Editing a minibinder against bacterial ribosome hibernation promoting factor

Target, ribosome hibernation promoting factor: MNVHVTFRHLASSQSLREHVIEKLDKFKKYLHDPIDVNVVLSVEKIRQIAEINLHAKDFQAHAIEESPDMYSSIDLVINKMEQQLRKHKDKIKDHKNPQKVFTAPEPAL

Starting binder: MEVFKEEDENGGIFLSAFVEKPESAEELREAAEEVVKLMEEEGLKRAIVFFRDKGWAYIFYRYAKKLAKKYTVTKYEVGDNAFITLTLQ

Modelled complex:
């Protein structure tokens, strides 16, 4: 897994870099190398924005989240990425077992 | 275009560039020339260029491949977003 972290309009932080890389490690077991992940951490006034672009074989995902705290924004964006990965895994199951009715683990609240 | 120098996990330095609202193909050519110029001036081996539009990314990719003969230039698409990597061979 190749992870690149960009700090846009804020000072770089090894702690933030390590936090996001640690959270991304759980994705390795569901994807095949090469896995390219680009993380952009940005600040706009009081908004702390975390964006992730992930590209792997047969799976691509993008998410963006923001909150007043960058660690929280990272956790939120990782959760969004996990939801997309879960839907991808469910599609693999559907291909293997057509006519499965549990294709709608949706929604919402 | 905004450009940043960043450190990877191994302490290597790379460029990150953002081209979010280009207005012409000429702007994309100039962006490709500037990225390569900065890599050479700073002695950098890697750059990543981000786009919000796959069409603009493709235009940049074509210019970068022609301009950057000593670099491997790769395009990655993720939904409507794309990023182009330039890596010194």

All structures and outcomes here are computed predictions, not measurements.

What does Glu2His + Glu20Gln + Glu77His + Val78Leu do to the starting binder? Its Glu2 and Glu20 form salt bridges with target Arg8, Glu77 grazes the target, and Val78 rests against target His55, Gln60, Ala61 and His62.

Prediction: The modelled interface deteriorates sharply, and no reliable pose emerges. Losing the charges around target Arg8 is a plausible cause, though no edit is isolated. The start remains the running best.

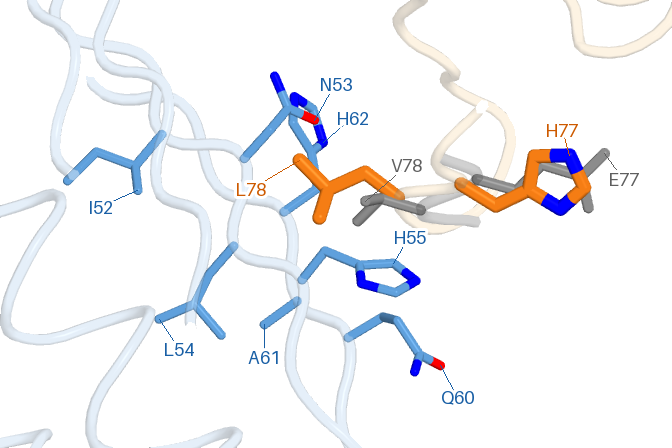
Val78Leu and Glu77His overlaid on the earlier pose near target His55, Gln60 and His62, with old side chains gray, new ones orange and target residues blue. The close-ups each come from a single predicted structure, whose polar contacts are dashed; a bond that most other predictions lack is treated as absent in the text.

How does Arg46Lys + Glu77Pro fare? Binder Arg46 only brushes target His4, as Glu77 does target His55 and Gln60.

Prediction: Computed binding goes up greatly, and both edits enter the running best. Lys46 hydrogen-bonds and packs with target His4, while Pro77 lies against target His55 and makes a backbone hydrogen bond to target Gln60. Firming up marginal contacts probably helps, but the credit cannot be divided.

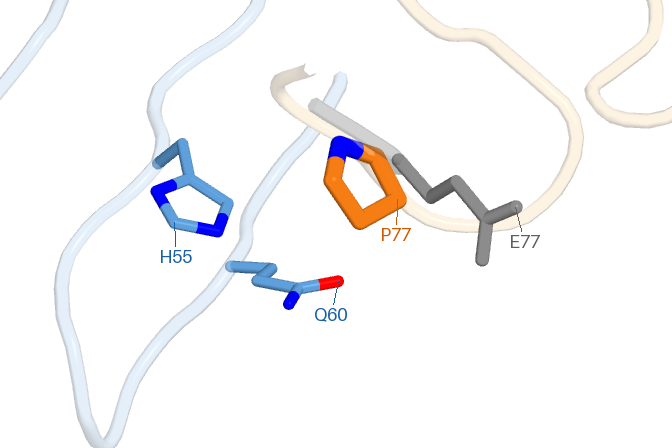
Glu77Pro beside target His55 and Gln60.

What follows from Val78Thr? This binder loop valine now touches target Asn53, Leu54, His55, Ala61 and His62.

Prediction: Predicted affinity increases, and Thr78 joins the running best. It packs against target Asn53 and Leu54 and hydrogen-bonds to that asparagine. Threonine keeps valine's branched shape and adds a hydroxyl, which seems to suit this polar patch.

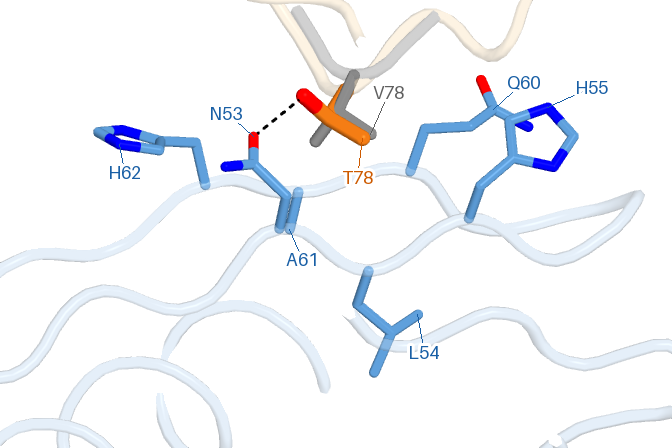
Val78Thr with target Asn53, Leu54 and His55.

What about Phe14Tyr, where the binder's second strand lays a ring against target His4?

Prediction: This design is predicted to bind much more weakly than the running best. Tyr14 still meets target His4, and binder Pro77 gains a backbone hydrogen bond to target His55. The contacts do not explain the loss.

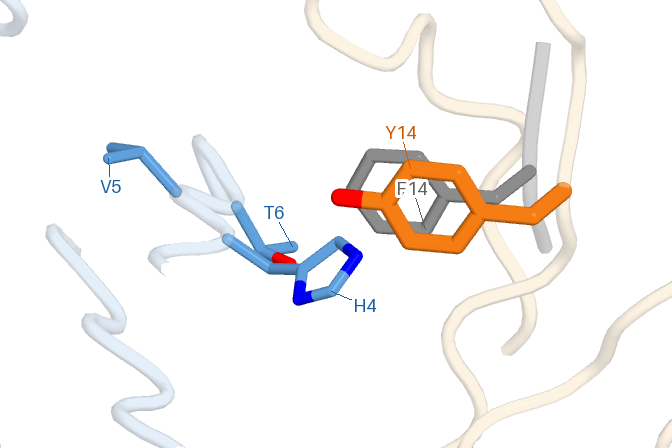
Phe14Tyr near target His4, Val5 and Thr6.

Binder Glu20 reaches from a loop to pair with target Arg8. What does Glu20Asp do?

Prediction: Computed binding drops steeply, so Glu20 stays. Aspartate keeps the salt bridge, but the pose shifts, suggesting that the shorter side chain reaches its partner at a cost to the overall fit.

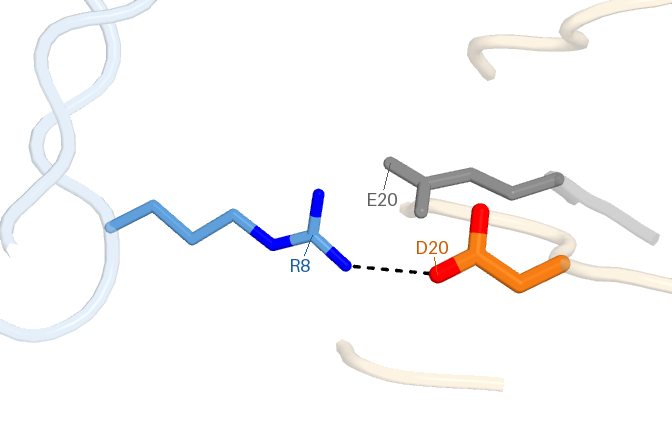
Glu20Asp beside target Arg8.

How does Phe14Met, replacing the binder's ring against target His4, compare with the running best?

Prediction: Predicted binding is reduced. Met14 still touches target His4, but binder Ser16 loses target Thr6, and binder Glu6 trades its hydrogen bond to the target Phe7 backbone for bonds to target His4 and Thr6. A flexible chain may hold these neighbours in place less well.

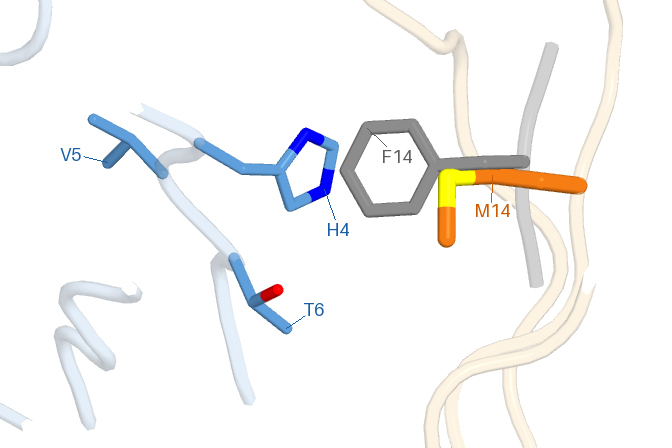
Phe14Met near target His4, Val5 and Thr6.

On the binder's first strand, Glu6 touches target Thr6 and hydrogen-bonds to the target Phe7 backbone. What happens with Glu6Gln?

Prediction: Predicted affinity decreases greatly, and the edit is dropped. The binder adopts a different pose, with Gln6 bonded to the backbone of target Gln60. Since size barely changes, the carboxylate probably helps set the original placement.

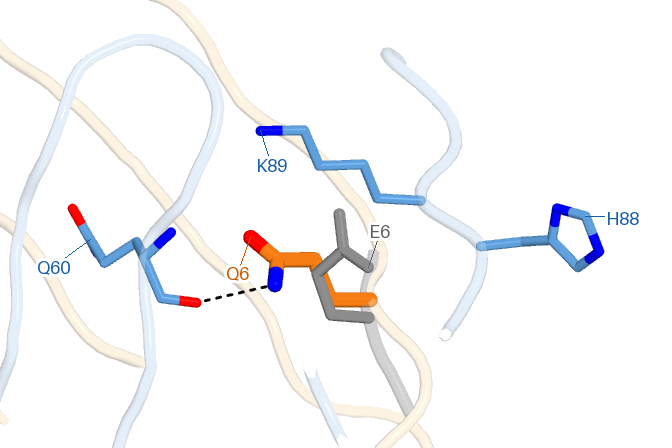
Glu6Gln near target Gln60, His88 and Lys89, with the old binder overlaid on the new pose.

What comes of Lys37Arg + Thr85Lys? Neither Lys37, in the binder's first helix, nor Thr85, on its fifth strand, steadily touches the target.

Prediction: The modelled interface deteriorates badly, and neither edit is kept. Arg37 makes no lasting contact, while Lys85 pairs with target Glu51 in a different pose. That salt bridge may favor a poorer arrangement overall.

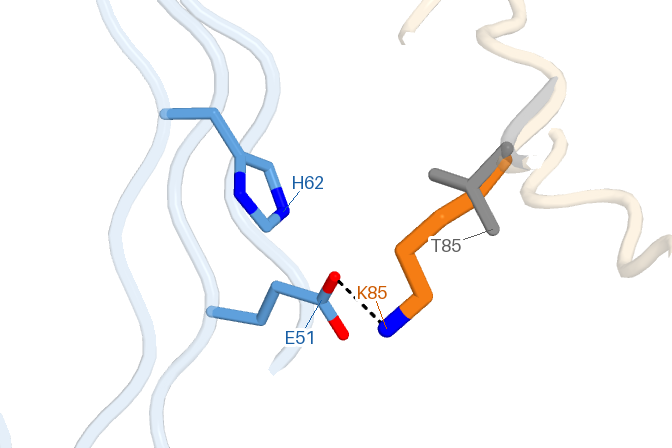
Thr85Lys near target Glu51 and His62, with the old binder overlaid on the new pose.

What if Glu20His replaces the binder loop's acidic partner for target Arg8?

Prediction: Computed binding falls far below the running best. His20 finds no steady partner, the pose shifts, and binder Phe50 leaves target Asn38 and Val40. A mostly neutral histidine presumably cannot hold the arginine as glutamate does.

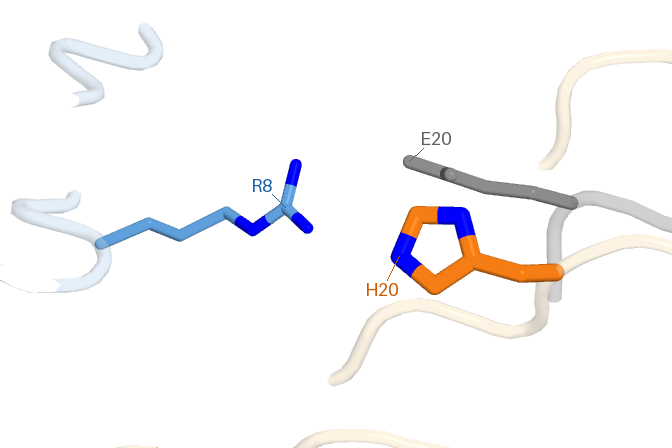
Glu20His beside target Arg8.

How does Glu2Arg + Ser16Lys + Pro77Asp + Phe83Ser turn out? In order, the old residues contact the target at Arg8 and His9, at Thr6, at His55, and at Asn38 and Asn53.

Prediction: Predicted binding is greatly reduced, with no dependable placement, and the edits are discarded. New positive charges near target Arg8 may repel it, though lost ring packing could matter too.

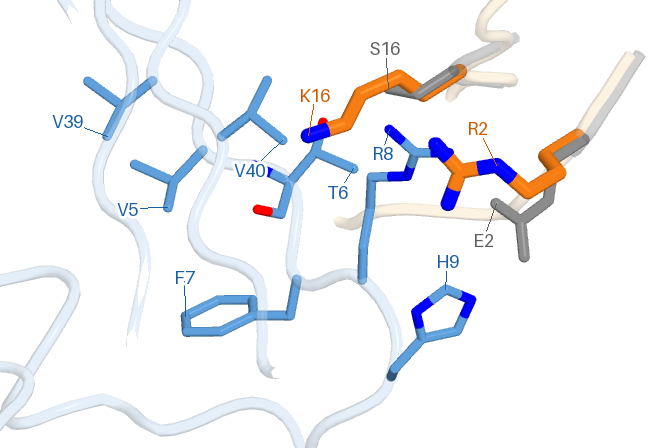
Glu2Arg and Ser16Lys overlaid on the earlier pose near target Thr6, Arg8 and His9.

Phe18, on the binder's second strand, nestles among target Thr6, Arg8 and Val40. What is the effect of Phe18Tyr?

Prediction: A large decrease in predicted affinity leaves Phe18 in place. The pose shifts, and Tyr18 retains only target Arg8. The site probably has no comfortable place for a hydroxyl.

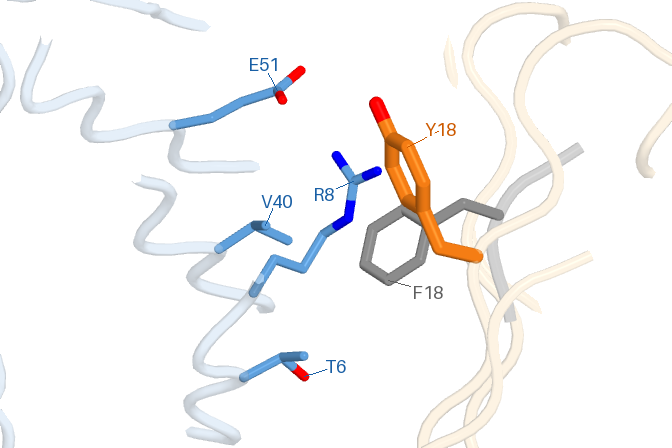
Phe18Tyr among target Thr6, Arg8, Val40 and Glu51.

What does Tyr76His do, given that this tyrosine on the binder's fourth strand covers target Asp36 and His55?

Prediction: Computed binding goes down, so Tyr76 stays. His76 keeps target His55 but loses target Asp36, which binder Phe83 now touches. The smaller ring likely spans this patch less well.

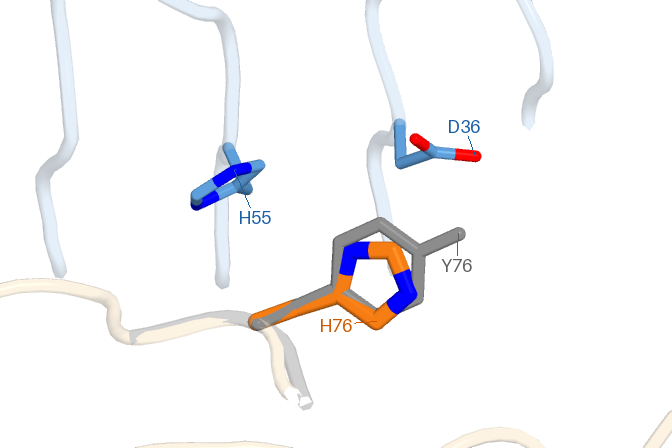
Tyr76His with target Asp36 and His55.

What results from Glu2Lys + Ile48Val + Tyr76Phe + Phe83Tyr? In order, the old residues meet the target at Arg8 and His9, His4 and Asn38, Asp36 and His55, and Asn38 and Asn53.

Prediction: The design is predicted to bind far more weakly than the running best, and its placement is uncertain. Charge reversal beside target Arg8 is a likely contributor, but cannot be separated from the other edits.

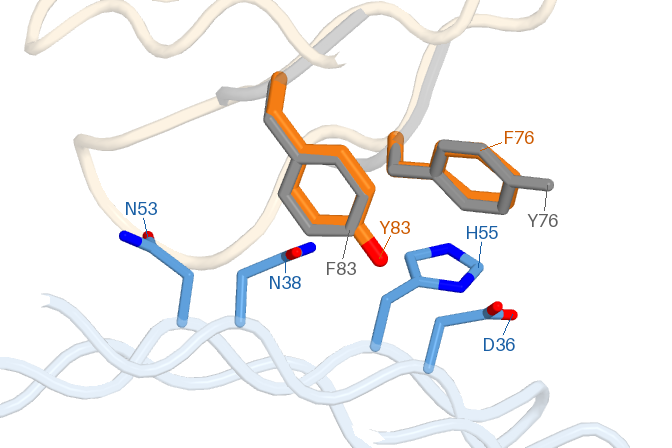
Phe83Tyr and Tyr76Phe overlaid on the earlier pose near target Asp36, Asn38, Asn53 and His55.

Binder Phe4 leans on target Arg8, and binder Phe14 on target His4. How does Phe4Asp + Phe14Tyr fare?

Prediction: The modelled interface deteriorates greatly, and the pair is set aside. Asp4 hardly reaches target Arg8, while Tyr14 keeps target His4 and hydrogen-bonds to the target Val5 backbone. Lost packing on the arginine may hurt, but Phe14Tyr alone was already costly.

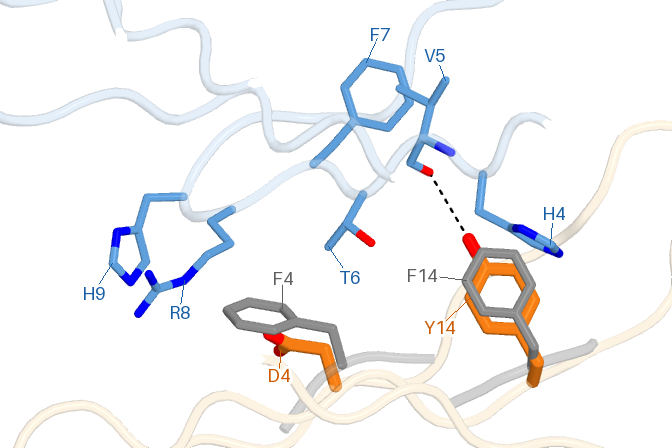
Phe14Tyr and Phe4Asp along the target from His4 to His9.

What about Phe18Trp + Phe83Thr? Binder Phe18 contacts target Thr6, Arg8 and Val40, and binder Phe83 covers target Asn38 and Asn53.

Prediction: Predicted affinity decreases sharply, no trustworthy pose appears, and both phenylalanines stay. Tryptophan may crowd its site while threonine leaves the other underfilled.

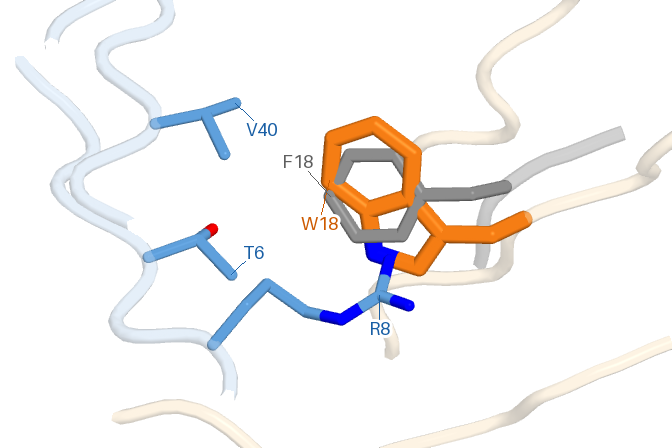
Phe18Trp with target Thr6, Arg8 and Val40.

What happens under Glu6Met + Glu20Tyr? Binder Glu6 engages target Thr6 and Phe7, while binder Glu20 pairs with target Arg8.

Prediction: Computed binding lands far below the running best, without a settled pose. Removing both carboxylates probably explains this, in line with the single edits at these positions.

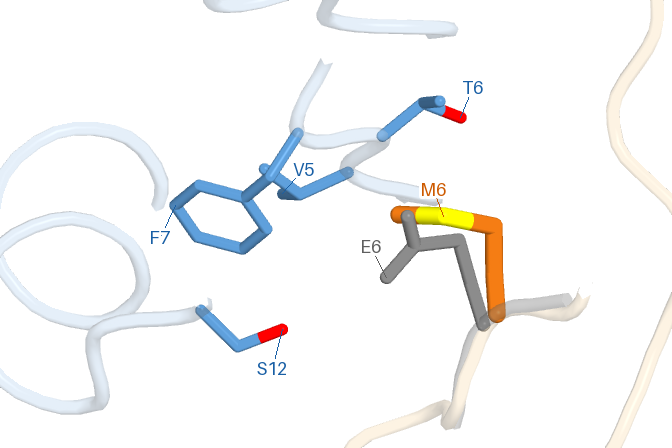
Glu6Met overlaid on the earlier pose near target Thr6, Phe7 and Ser12.

How does Glu6Asp + Phe18Gln + Glu20Ala + Lys46Asn compare? The first three old residues share target Thr6, Phe7, Arg8 and Val40 among them, and binder Lys46 hydrogen-bonds to target His4.

Prediction: Predicted binding is severely reduced, and nothing carries forward. The pose shifts, Asp6 and Gln18 merely skim the target, and Ala20 and Asn46 make no stable contact. Binder Glu2 also loses its salt bridge to target Arg8. The smaller side chains apparently fall short of this target strand.

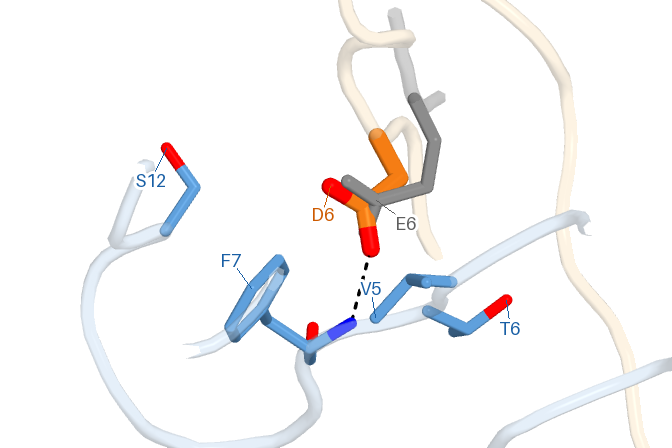
Glu6Asp near target Thr6, Phe7 and Ser12.

What does Gly12Glu + Phe14Tyr + Leu28Ile + Thr85Lys do? Of the old binder residues, only Phe14 has a steady partner, target His4.

Prediction: The modelled interface improves, and all four edits enter the running best. Tyr14 keeps target His4 and hydrogen-bonds to the target Val5 backbone, while Lys85 pairs with target Asp36. Binder Glu6 gains a salt bridge to target Arg17, and binder Phe50 moves to target Asn53. Glu12 and Ile28 make no steady contact. Tyr14 and Lys85 each appeared in much poorer designs, so their value seems to depend on the combination.

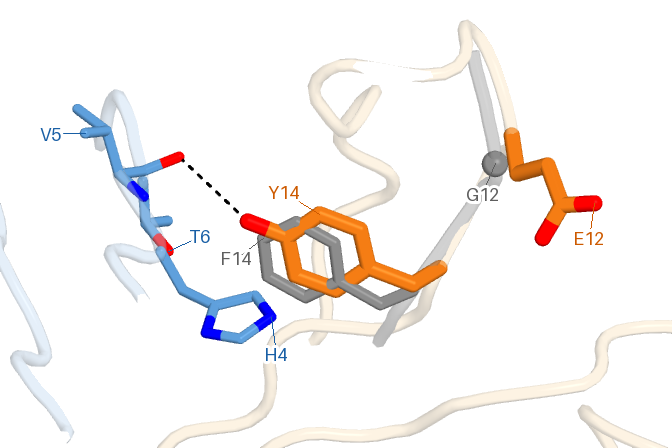
Phe14Tyr and Gly12Glu with target His4, Val5 and Thr6.

What follows from Glu6Asp + Lys46Arg? Binder Glu6 now engages target Thr6, Phe7 and Arg17, and binder Lys46 hydrogen-bonds to target His4.

Prediction: Computed binding goes down steeply, and neither edit is kept. Arg46 preserves the bond to target His4, but Asp6 retains only its packing against target Thr6. The shorter acid is the likelier cause, though it is not tested alone.

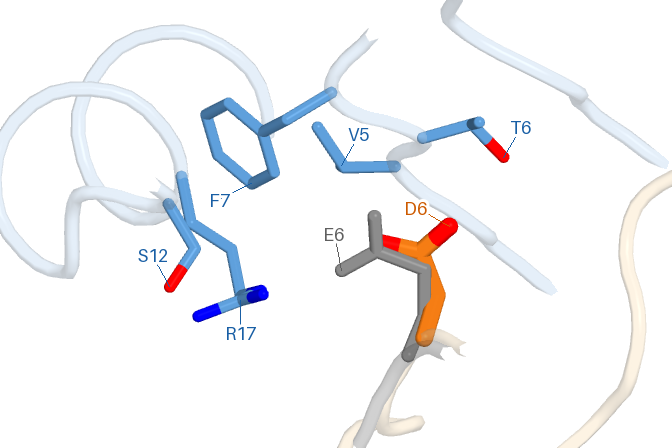
Glu6Asp near target Thr6, Phe7 and Arg17.

The overall best design carries Gly12Glu + Phe14Tyr + Leu28Ile + Arg46Lys + Glu77Pro + Val78Thr + Thr85Lys and is predicted to bind far more tightly than the start.

Its sequence: MEVFKEEDENGEIYLSAFVEKPESAEEIREAAEEVVKLMEEEGLKKAIVFFRDKGWAYIFYRYAKKLAKKYTVTKYPTGDNAFIKLTLQ

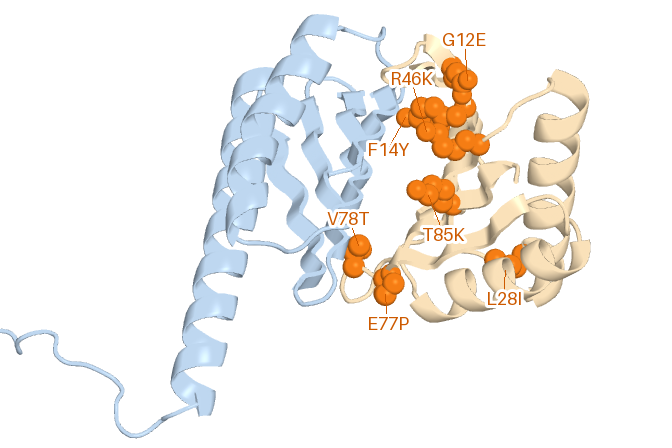
The whole final complex, target pale blue and binder pale orange, with side chains that differ from the start as orange spheres.

The predictions favor a binder sheet that surrounds target Arg8 with the acids Glu2 and Glu20 and the rings Phe4 and Phe18. Binder Ser16 hydrogen-bonds to target Thr6, and binder Glu6 reaches target Arg17 and the target Phe7 backbone. At binder positions 6 and 20, glutamate's length appears to matter along with its charge.

Across target Asp36, Asn53 and His55, the predictions favor the binder rings Tyr76 and Phe83 and a small hydrogen-bonding residue, Thr78. Binder Lys46 and Pro77 are supported as a pair, and Tyr14 and Lys85 only together with Glu12 and Ile28. They disfavor positive binder charges introduced beside target Arg8, shortened or neutralized glutamates at positions 6 and 20, a bulkier ring at 18, methionine at 14 and a smaller ring at 76. A new hydrogen bond or salt bridge does not by itself ensure better predicted binding, especially when the pose moves.